# Nanobody variants against a CheX-like protein

The target is a chemotaxis phosphatase CheX-like domain-containing protein from Thermodesulfobacteriota.

Target sequence: MQASSISDYIKKAVEEVIGTYLAKTPVLKDTKVKRENTELKDISVIIGLASEKLEGVFIVSYDKRIIFDFMKNVLGENVEEINKDVIDAGGELTNQICGVFRREFEKTGITLQASTPSIVTGKDHKIEIPSKIPRMVFLYQIDGNKDLMIEFGLVKK

Starting nanobody, numbered sequentially along the chain: EVQLVESGGGLVQPGRSLTLSCAASGFLDNFYEMGWYRQAPGKQRELVAAIAGSNIDYADSVKGRFTISRDNAKNSIYLQMNSLRPEDTALYYCAILDIVRAISSGSGEPDYWGQGTQVTVSS

Here is the predicted structure of the unmutated complex.
């Protein structure tokens, strides 16, 4: 497996889901590996990943306008601020991205179970990842100015 | 300690076939990729083919001519090399990559290497 294979699985997941629900093509802007907490966007969604011998994390952090667009296109709702419906929509969009990623990741022979999403909002919110699990970080942009950042990390138990 | 032993290299004429074998021994968990790499004189080492679960990757230069396969019971991989060309001449290495370490490091560099088996395609 090459690092590019994980990037391809992430790319497939983001392109498929964003294309399906927003009719837009996300553009990859940056890729890195980090152990520290990432500077997060407006809405962050955390999904725990696990198997019998592995544990991991899948995080998507969104410019809130991405979630507003999702709600408009899928639910017919026009929103201009973060509320409970926006938070719920962010969780659902992230479930979709993570689901496609997990399907692609199974090609490695590794099956991961996903937790229900946990959502964090608020000015300067931060996510503390125990044991500082190193993560691959992918920064995408939609419409040239709406950031969508994905983090994926996996360790042996 | 994981050890890798390649075999099956040799001197062959263009257009002929060879099969390389690689046996892995030692402790391996179930989270690894096995693959074939090659290094021609004066060139950098390059991926030829790799297999993890159902995921198989080939270098463009060998697609349609080479086939990788795996025998999980024997912890072995094979490389069937058909329609060999002089540019396939190289030292062929078996390698193992720990999938979890690759994710955490962001590096696709294999963790374990064999000593290599020479393939020479020449008239």
């Amino acid at each position: 497996m090459q690092a590019s294979s994980i990037s391809d699985y992430i790319k497939k997941a983001v392109e498929e889901v964003i294309g399906t629900y927003l009719a837009k093509t996300p553009v990859l802007k940056d890729t890195k590996v980090k152990r520290e907490n990432t500077e997060l966007k407006d809405i962050s969604v955390i999904i725990g990943l696990a198997s019998e011998k592995l544990e991991g994390v899948f995080i998507v952090s969104y410019d809130k306008r991405i979630i507003f667009d999702f709600m408009k296109n899928v639910l017919g709702e026009n929103v201009e601020e973060i509320n409970k419906d926006v938070i719920d929509a962010g969780g659902e969009l992230t479930n979709q991205i993570c689901g496609v990623f997990r399907r692609e990741f199974e090609k490695t022979g590794i099956t991961l179970q996903a937790s229900t999403p946990s959502i964090v909002t608020g000015k300067d919110h931060k996510i503390e990842i125990p044991s500082k699990i190193p993560r691959m970080v992918f920064l995408y942009q939609i419409d040239g100015n709406k950031d969508l950042m994905i983090e994926f990390g996996l360790v042996k138990k | 300690e994981v050890q890798l032993v390649e075999s099956g290299g040799g001197l062959v004429q263009p257009g002929r076939s060879l099969t390389l074998s690689c046996a892995a021994s030692g402790f391996l968990d179930n989270f690894y990729e096995m693959g074939w790499y090659r290094q021609a004189p004066g060139k950098q080492r390059e991926l030829v083919a790799a297999i993890a679960g159902s995921n198989i990757d080939y270098a463009d230069s060998v697609k349609g001519r080479f086939t990788i396969s795996r025998d999980n019971a024997k912890n072995s991989i094979y490389l069937q090399m058909n329609s060999l060309r002089p540019e396939d001449t190289a030292l062929y290495y078996c390698a193992i990559l720990d999938i979890v370490r690759a994710i955490s490091s962001g590096s696709g560099e294999p963790d374990y290497w064999g000593q290599g088996t020479q393939v020479t395609v020449s008239s």

All structures and outcomes here come from a structure prediction model, and none has been tested experimentally.

## Round 1: L97K and V100I

Both edits fall in the nanobody's CDR3, where L97 has no steady target contact and V100 rests against the target's strand residues L54, L154, V155 and K156. By the model, the variant is far less likely to bind than the starting design, which remains the reference. It cannot be placed with confidence. The added charge or the bulkier isoleucine could be responsible.

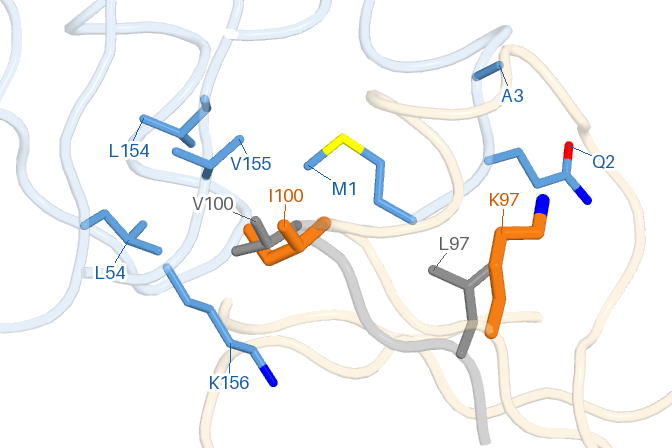
V100I and L97K near target M1, L54, L154 and K156, with old side chains gray, new ones orange and target residues blue. Each close-up shows one of several predicted models, with close polar atoms joined by dashes; the discussion ignores those that don't recur across predictions.

## Round 2: G108I

G108, further along CDR3, only grazes the target's M1 and Q2. Isoleucine here is computed to be strongly unfavorable, and no reliable pose emerges. A side chain that branches so close to the backbone may restrict the loop's shape.

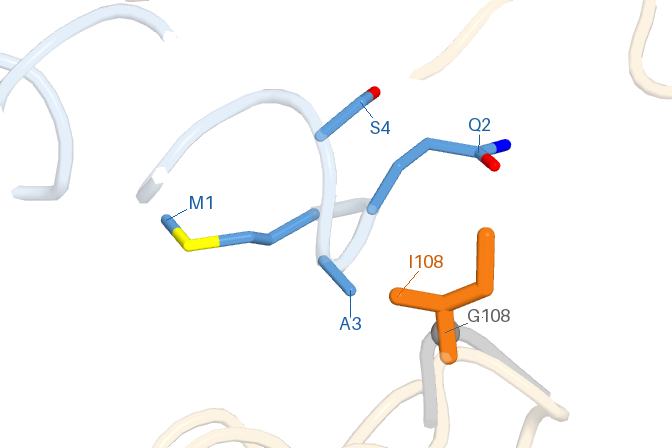
G108I laid onto the reference pose, beside target M1, Q2, A3 and S4.

## Round 3: I103M and G106V

In CDR3, I103 sits in a hydrophobic patch formed by the target's I6, F105, F152 and L154, while G106 brushes target A3 and V33. The model finds this variant much less likely to bind and leaves its position uncertain. Flexible methionine may fit the patch less well, or valine may strain the loop.

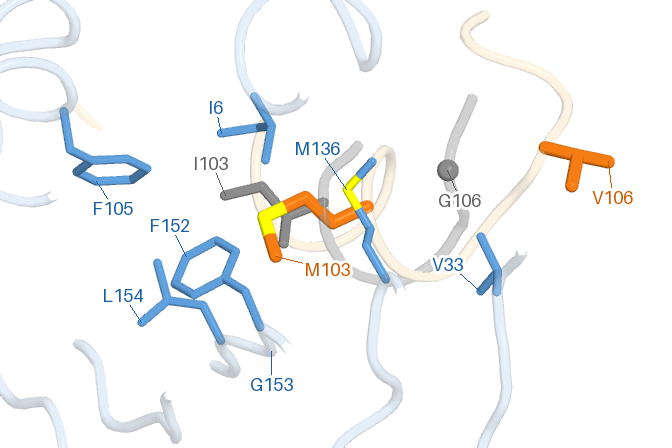
I103M and G106V with target I6, V33, F105, F152 and L154.

## Round 4: A52S

A52 in CDR2 lies against T108, at the end of a target helix. Serine is computed to be unfavorable, and the complex is no longer well defined. The new hydroxyl may be costly to bury where a methyl group fits.

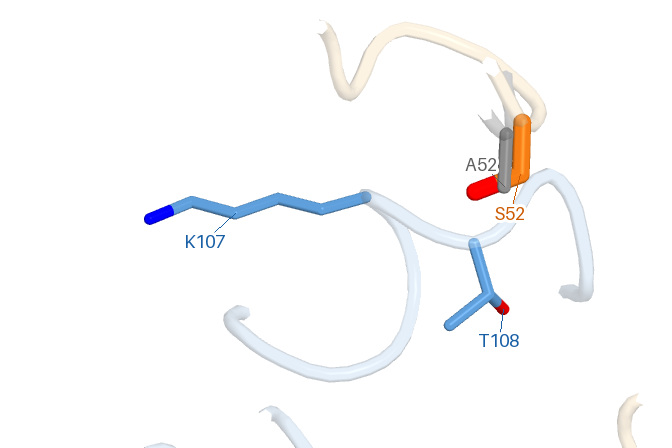
A52S beside target K107 and T108.

## Round 5: F31Y

The ring of F31 in CDR1 leans on the target's K53, L54 and I110. With tyrosine, the nanobody is more likely to bind, by the model, and this variant becomes the reference. Y31 touches the same residues, so the contacts do not explain the gain. Perhaps the hydroxyl suits the polar edge of the patch while the ring preserves the packing.

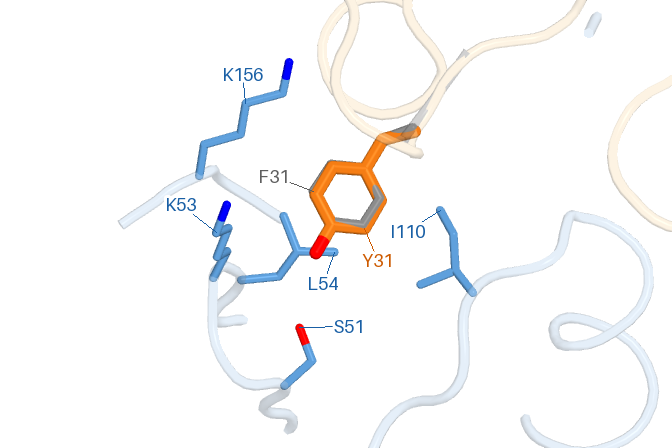
F31Y among target S51, K53, L54, I110 and K156.

## Round 6: G53Q and G108W

G53 in CDR2 skims the target's K107, T108 and G109, and G108 in CDR3 has only light contact with target M1 and Q2. The pair is computed to be favorable, so both edits join Y31 in the reference.

Q53 now lies against target T108 and G109, while W108 spreads across target M1, Q2, A3 and I6. Some packing is lost elsewhere: the nanobody's Y31, I99 and S104 give up target K53, I110 and P134, respectively. The broad indole plausibly gives the target's N-terminus a surface to settle on, although this round alone cannot divide the credit.

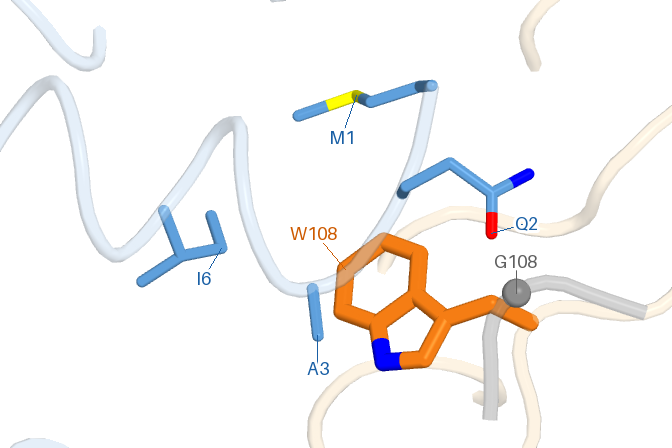
G108W with target M1, Q2, A3 and I6.

## Round 7: D57L and I103L

D57 in CDR2 makes glancing contact with target M1 and S5, and the nanobody's I103 occupies the hydrophobic patch. Two leucines leave the design far less likely to bind, by the model, with no dependable placement. Leucine matches isoleucine in size, so the patch may be sensitive to branching, but losing the aspartate could also account for the result.

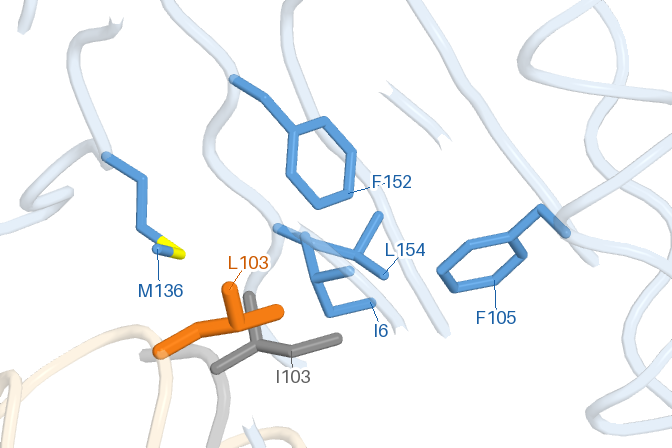
I103L among target I6, F105, M136, F152 and L154.

## Round 8: Q53A and I103F

The nanobody's Q53 meets target T108 and G109, and its I103 contacts a patch that includes target F105 and F152. These edits are computed to be highly unfavorable together, and the pose becomes uncertain. Phenylalanine may be too large despite its aromatic neighbors, while alanine would offer less packing than glutamine.

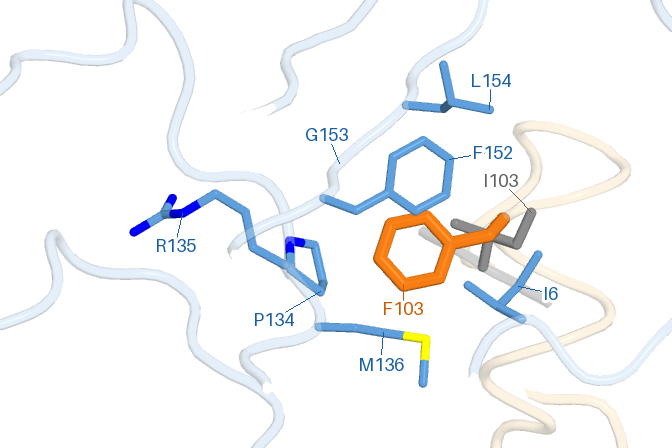
I103F near target I6, P134, M136, F152 and L154.

## Round 9: D29W

D29 in CDR1 forms a salt bridge with the target's K156. By the model, tryptophan makes binding much less likely, and no trustworthy complex results. Since this is a single edit, it suggests that the charge pair matters, though the ring's bulk may add to the damage.

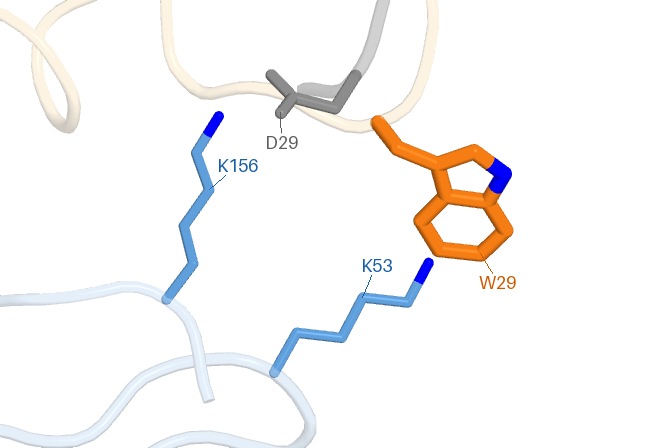
D29W laid onto the reference pose, near target K53 and K156.

## Round 10: A52H

In the current reference, the nanobody's A52 only just reaches target K107 and T108. The computed effect of histidine is very unfavorable, with no clear binding geometry. Taken with the serine result, this suggests a position that needs something both small and nonpolar.

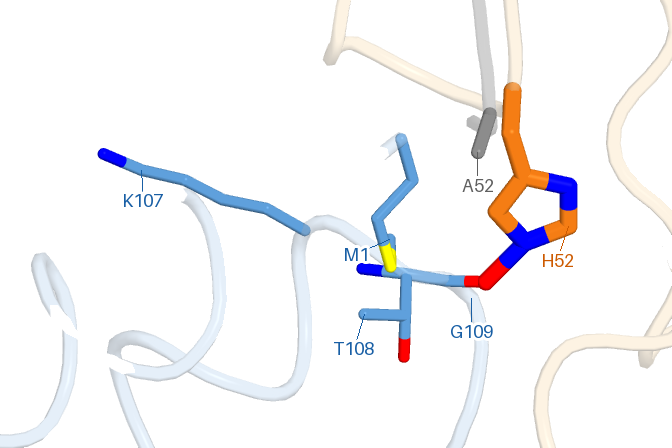
A52H beside target M1, K107, T108 and G109.

## Round 11: Y31E and I103Y

The nanobody's Y31 covers target L54 and I110, and its I103 nestles among target I6, F105, F152 and L154. This variant is far less likely to bind according to the model, which cannot settle on a pose. Both edits bring polar groups to hydrophobic surfaces, and either could be the cause.

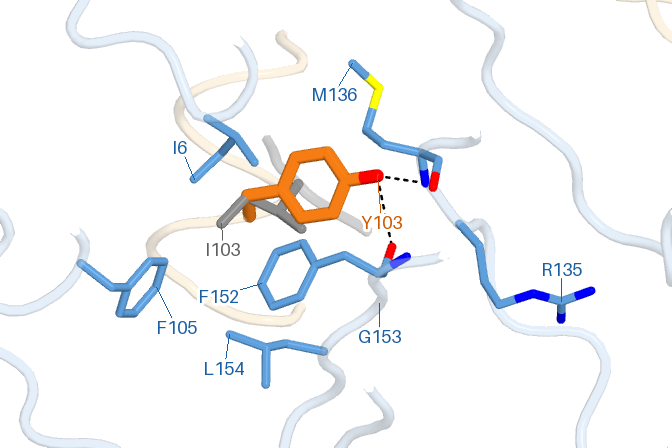
I103Y among target I6, F105, M136, F152 and L154.

## Round 12: W108G

The nanobody's W108, which spans target M1, Q2, A3 and I6, returns to glycine while Y31 and Q53 stay. The reversal is computed to be strongly unfavorable. Glycine merely brushes target M1 and Q2. The nanobody's Y31 and S104 regain target K53 and P134, respectively, but that does not compensate. This round isolates the tryptophan as an important contributor, probably through its coverage of the target's N-terminus.

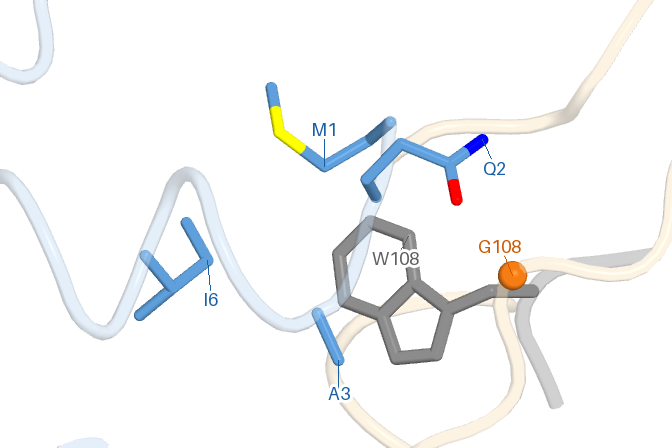
W108G with target M1, Q2, A3 and I6.

## Round 13: E33F and I103F

E33 in CDR1 lies against target M1 and hydrogen bonds to its backbone, while I103 in CDR3 fills the hydrophobic patch. With phenylalanine at both positions, the model rates binding as much less likely and offers no convincing arrangement. F33 cannot make the glutamate's hydrogen bond, and the second ring may crowd the patch, but the two effects are not separated.

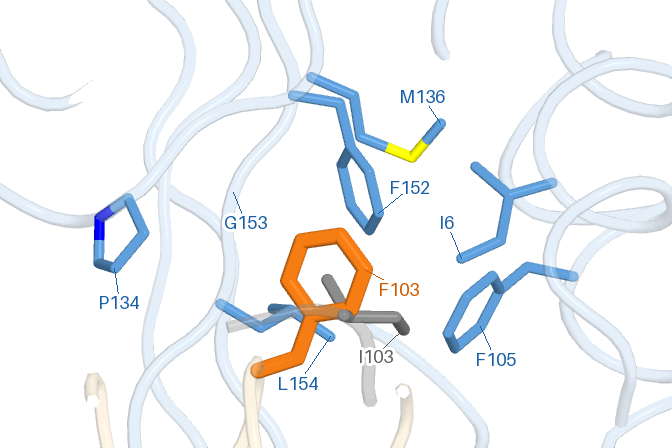
I103F among target I6, F105, P134, F152 and L154.

## Round 14: W108Q

Glutamine replaces the nanobody's W108, whose ring lies over target M1, Q2, A3 and I6. This edit is computed to be very unfavorable. Q108 keeps the packing with target Q2 and A3 but loses it with M1 and I6. Those are the larger hydrophobic partners, which suggests that much of the tryptophan's value lies in covering them.

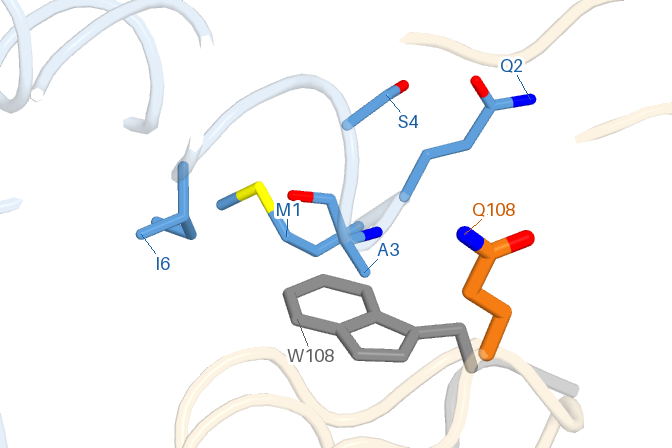
W108Q beside target M1, Q2, A3, S4 and I6.

## Round 15: S105Y

S105 in CDR3 makes a backbone hydrogen bond to K34 in a target loop. The tyrosine variant is far less likely to bind, by the model, and its placement is unreliable. A backbone bond could in principle survive the swap, so crowding or a shifted CDR3 seems the likelier cause.

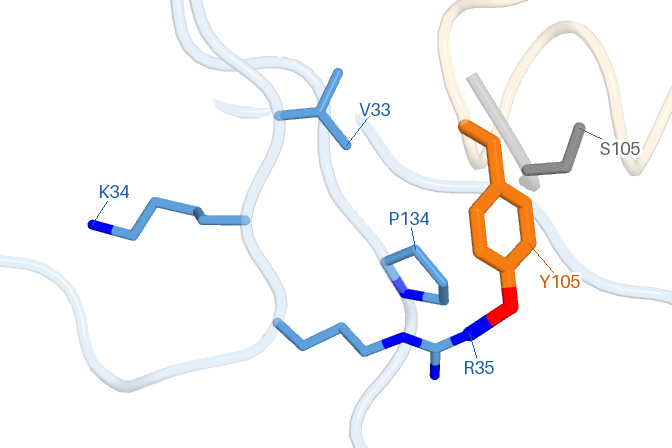
S105Y near target V33, K34, R35 and P134.

## Round 16: Y31W and Q53S

The nanobody's Y31 rests on target L54 and I110, and its Q53 on target T108 and G109. The combination is computed to be highly unfavorable and yields no well-defined complex. Tryptophan may overfill a site that accepts a single ring, or serine may be too short to replace glutamine.

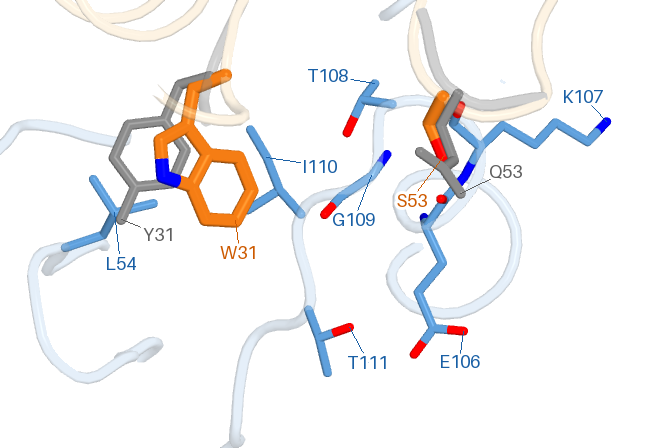
Y31W and Q53S laid onto the reference pose, with target L54, T108, G109 and I110.

## What this target wants from a binder

The best design of the series carries F31Y, G53Q and G108W. By the model, it is far more likely to bind than the start, and its interface is predicted with moderate confidence.

Final sequence: EVQLVESGGGLVQPGRSLTLSCAASGFLDNYYEMGWYRQAPGKQRELVAAIAQSNIDYADSVKGRFTISRDNAKNSIYLQMNSLRPEDTALYYCAILDIVRAISSGSWEPDYWGQGTQVTVSS

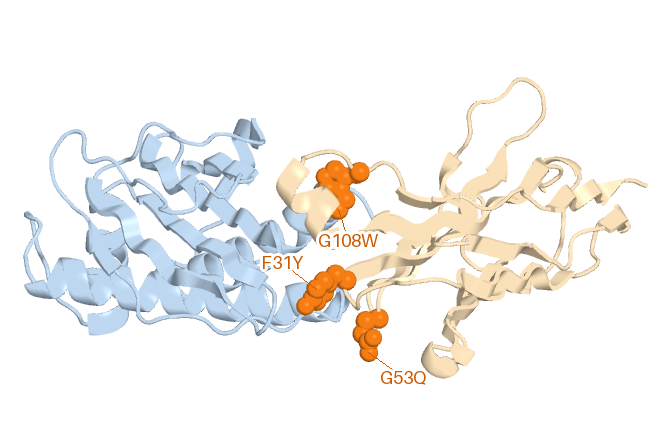
The whole final complex, with the target pale blue, the nanobody pale orange and side chains that differ from the start as orange spheres.

The predictions favor a hydrophobic core supplied by CDR3. V100 lies on the target strands around L54 and L154, I103 sits among target I6, F105, F152 and L154, and a large aromatic, W108, covers the target's N-terminus. Every variant that replaces the nanobody's V100 or I103 does much worse, although each also carries a second edit.

Around that core, they favor tyrosine at binder position 31, against target L54 and I110, and acidic side chains at 29 and 98, paired with target K156. The nanobody's E33 and S105 add hydrogen bonds to target M1 and K34. In CDR2, S54 and N55 bond to the backbone of target K107, with a small A52 and the longer Q53 alongside. The separate value of Q53 is untested.

The predictions argue against glycine, isoleucine or glutamine at binder position 108, serine or histidine at 52, and a bulky ring in place of D29 or S105.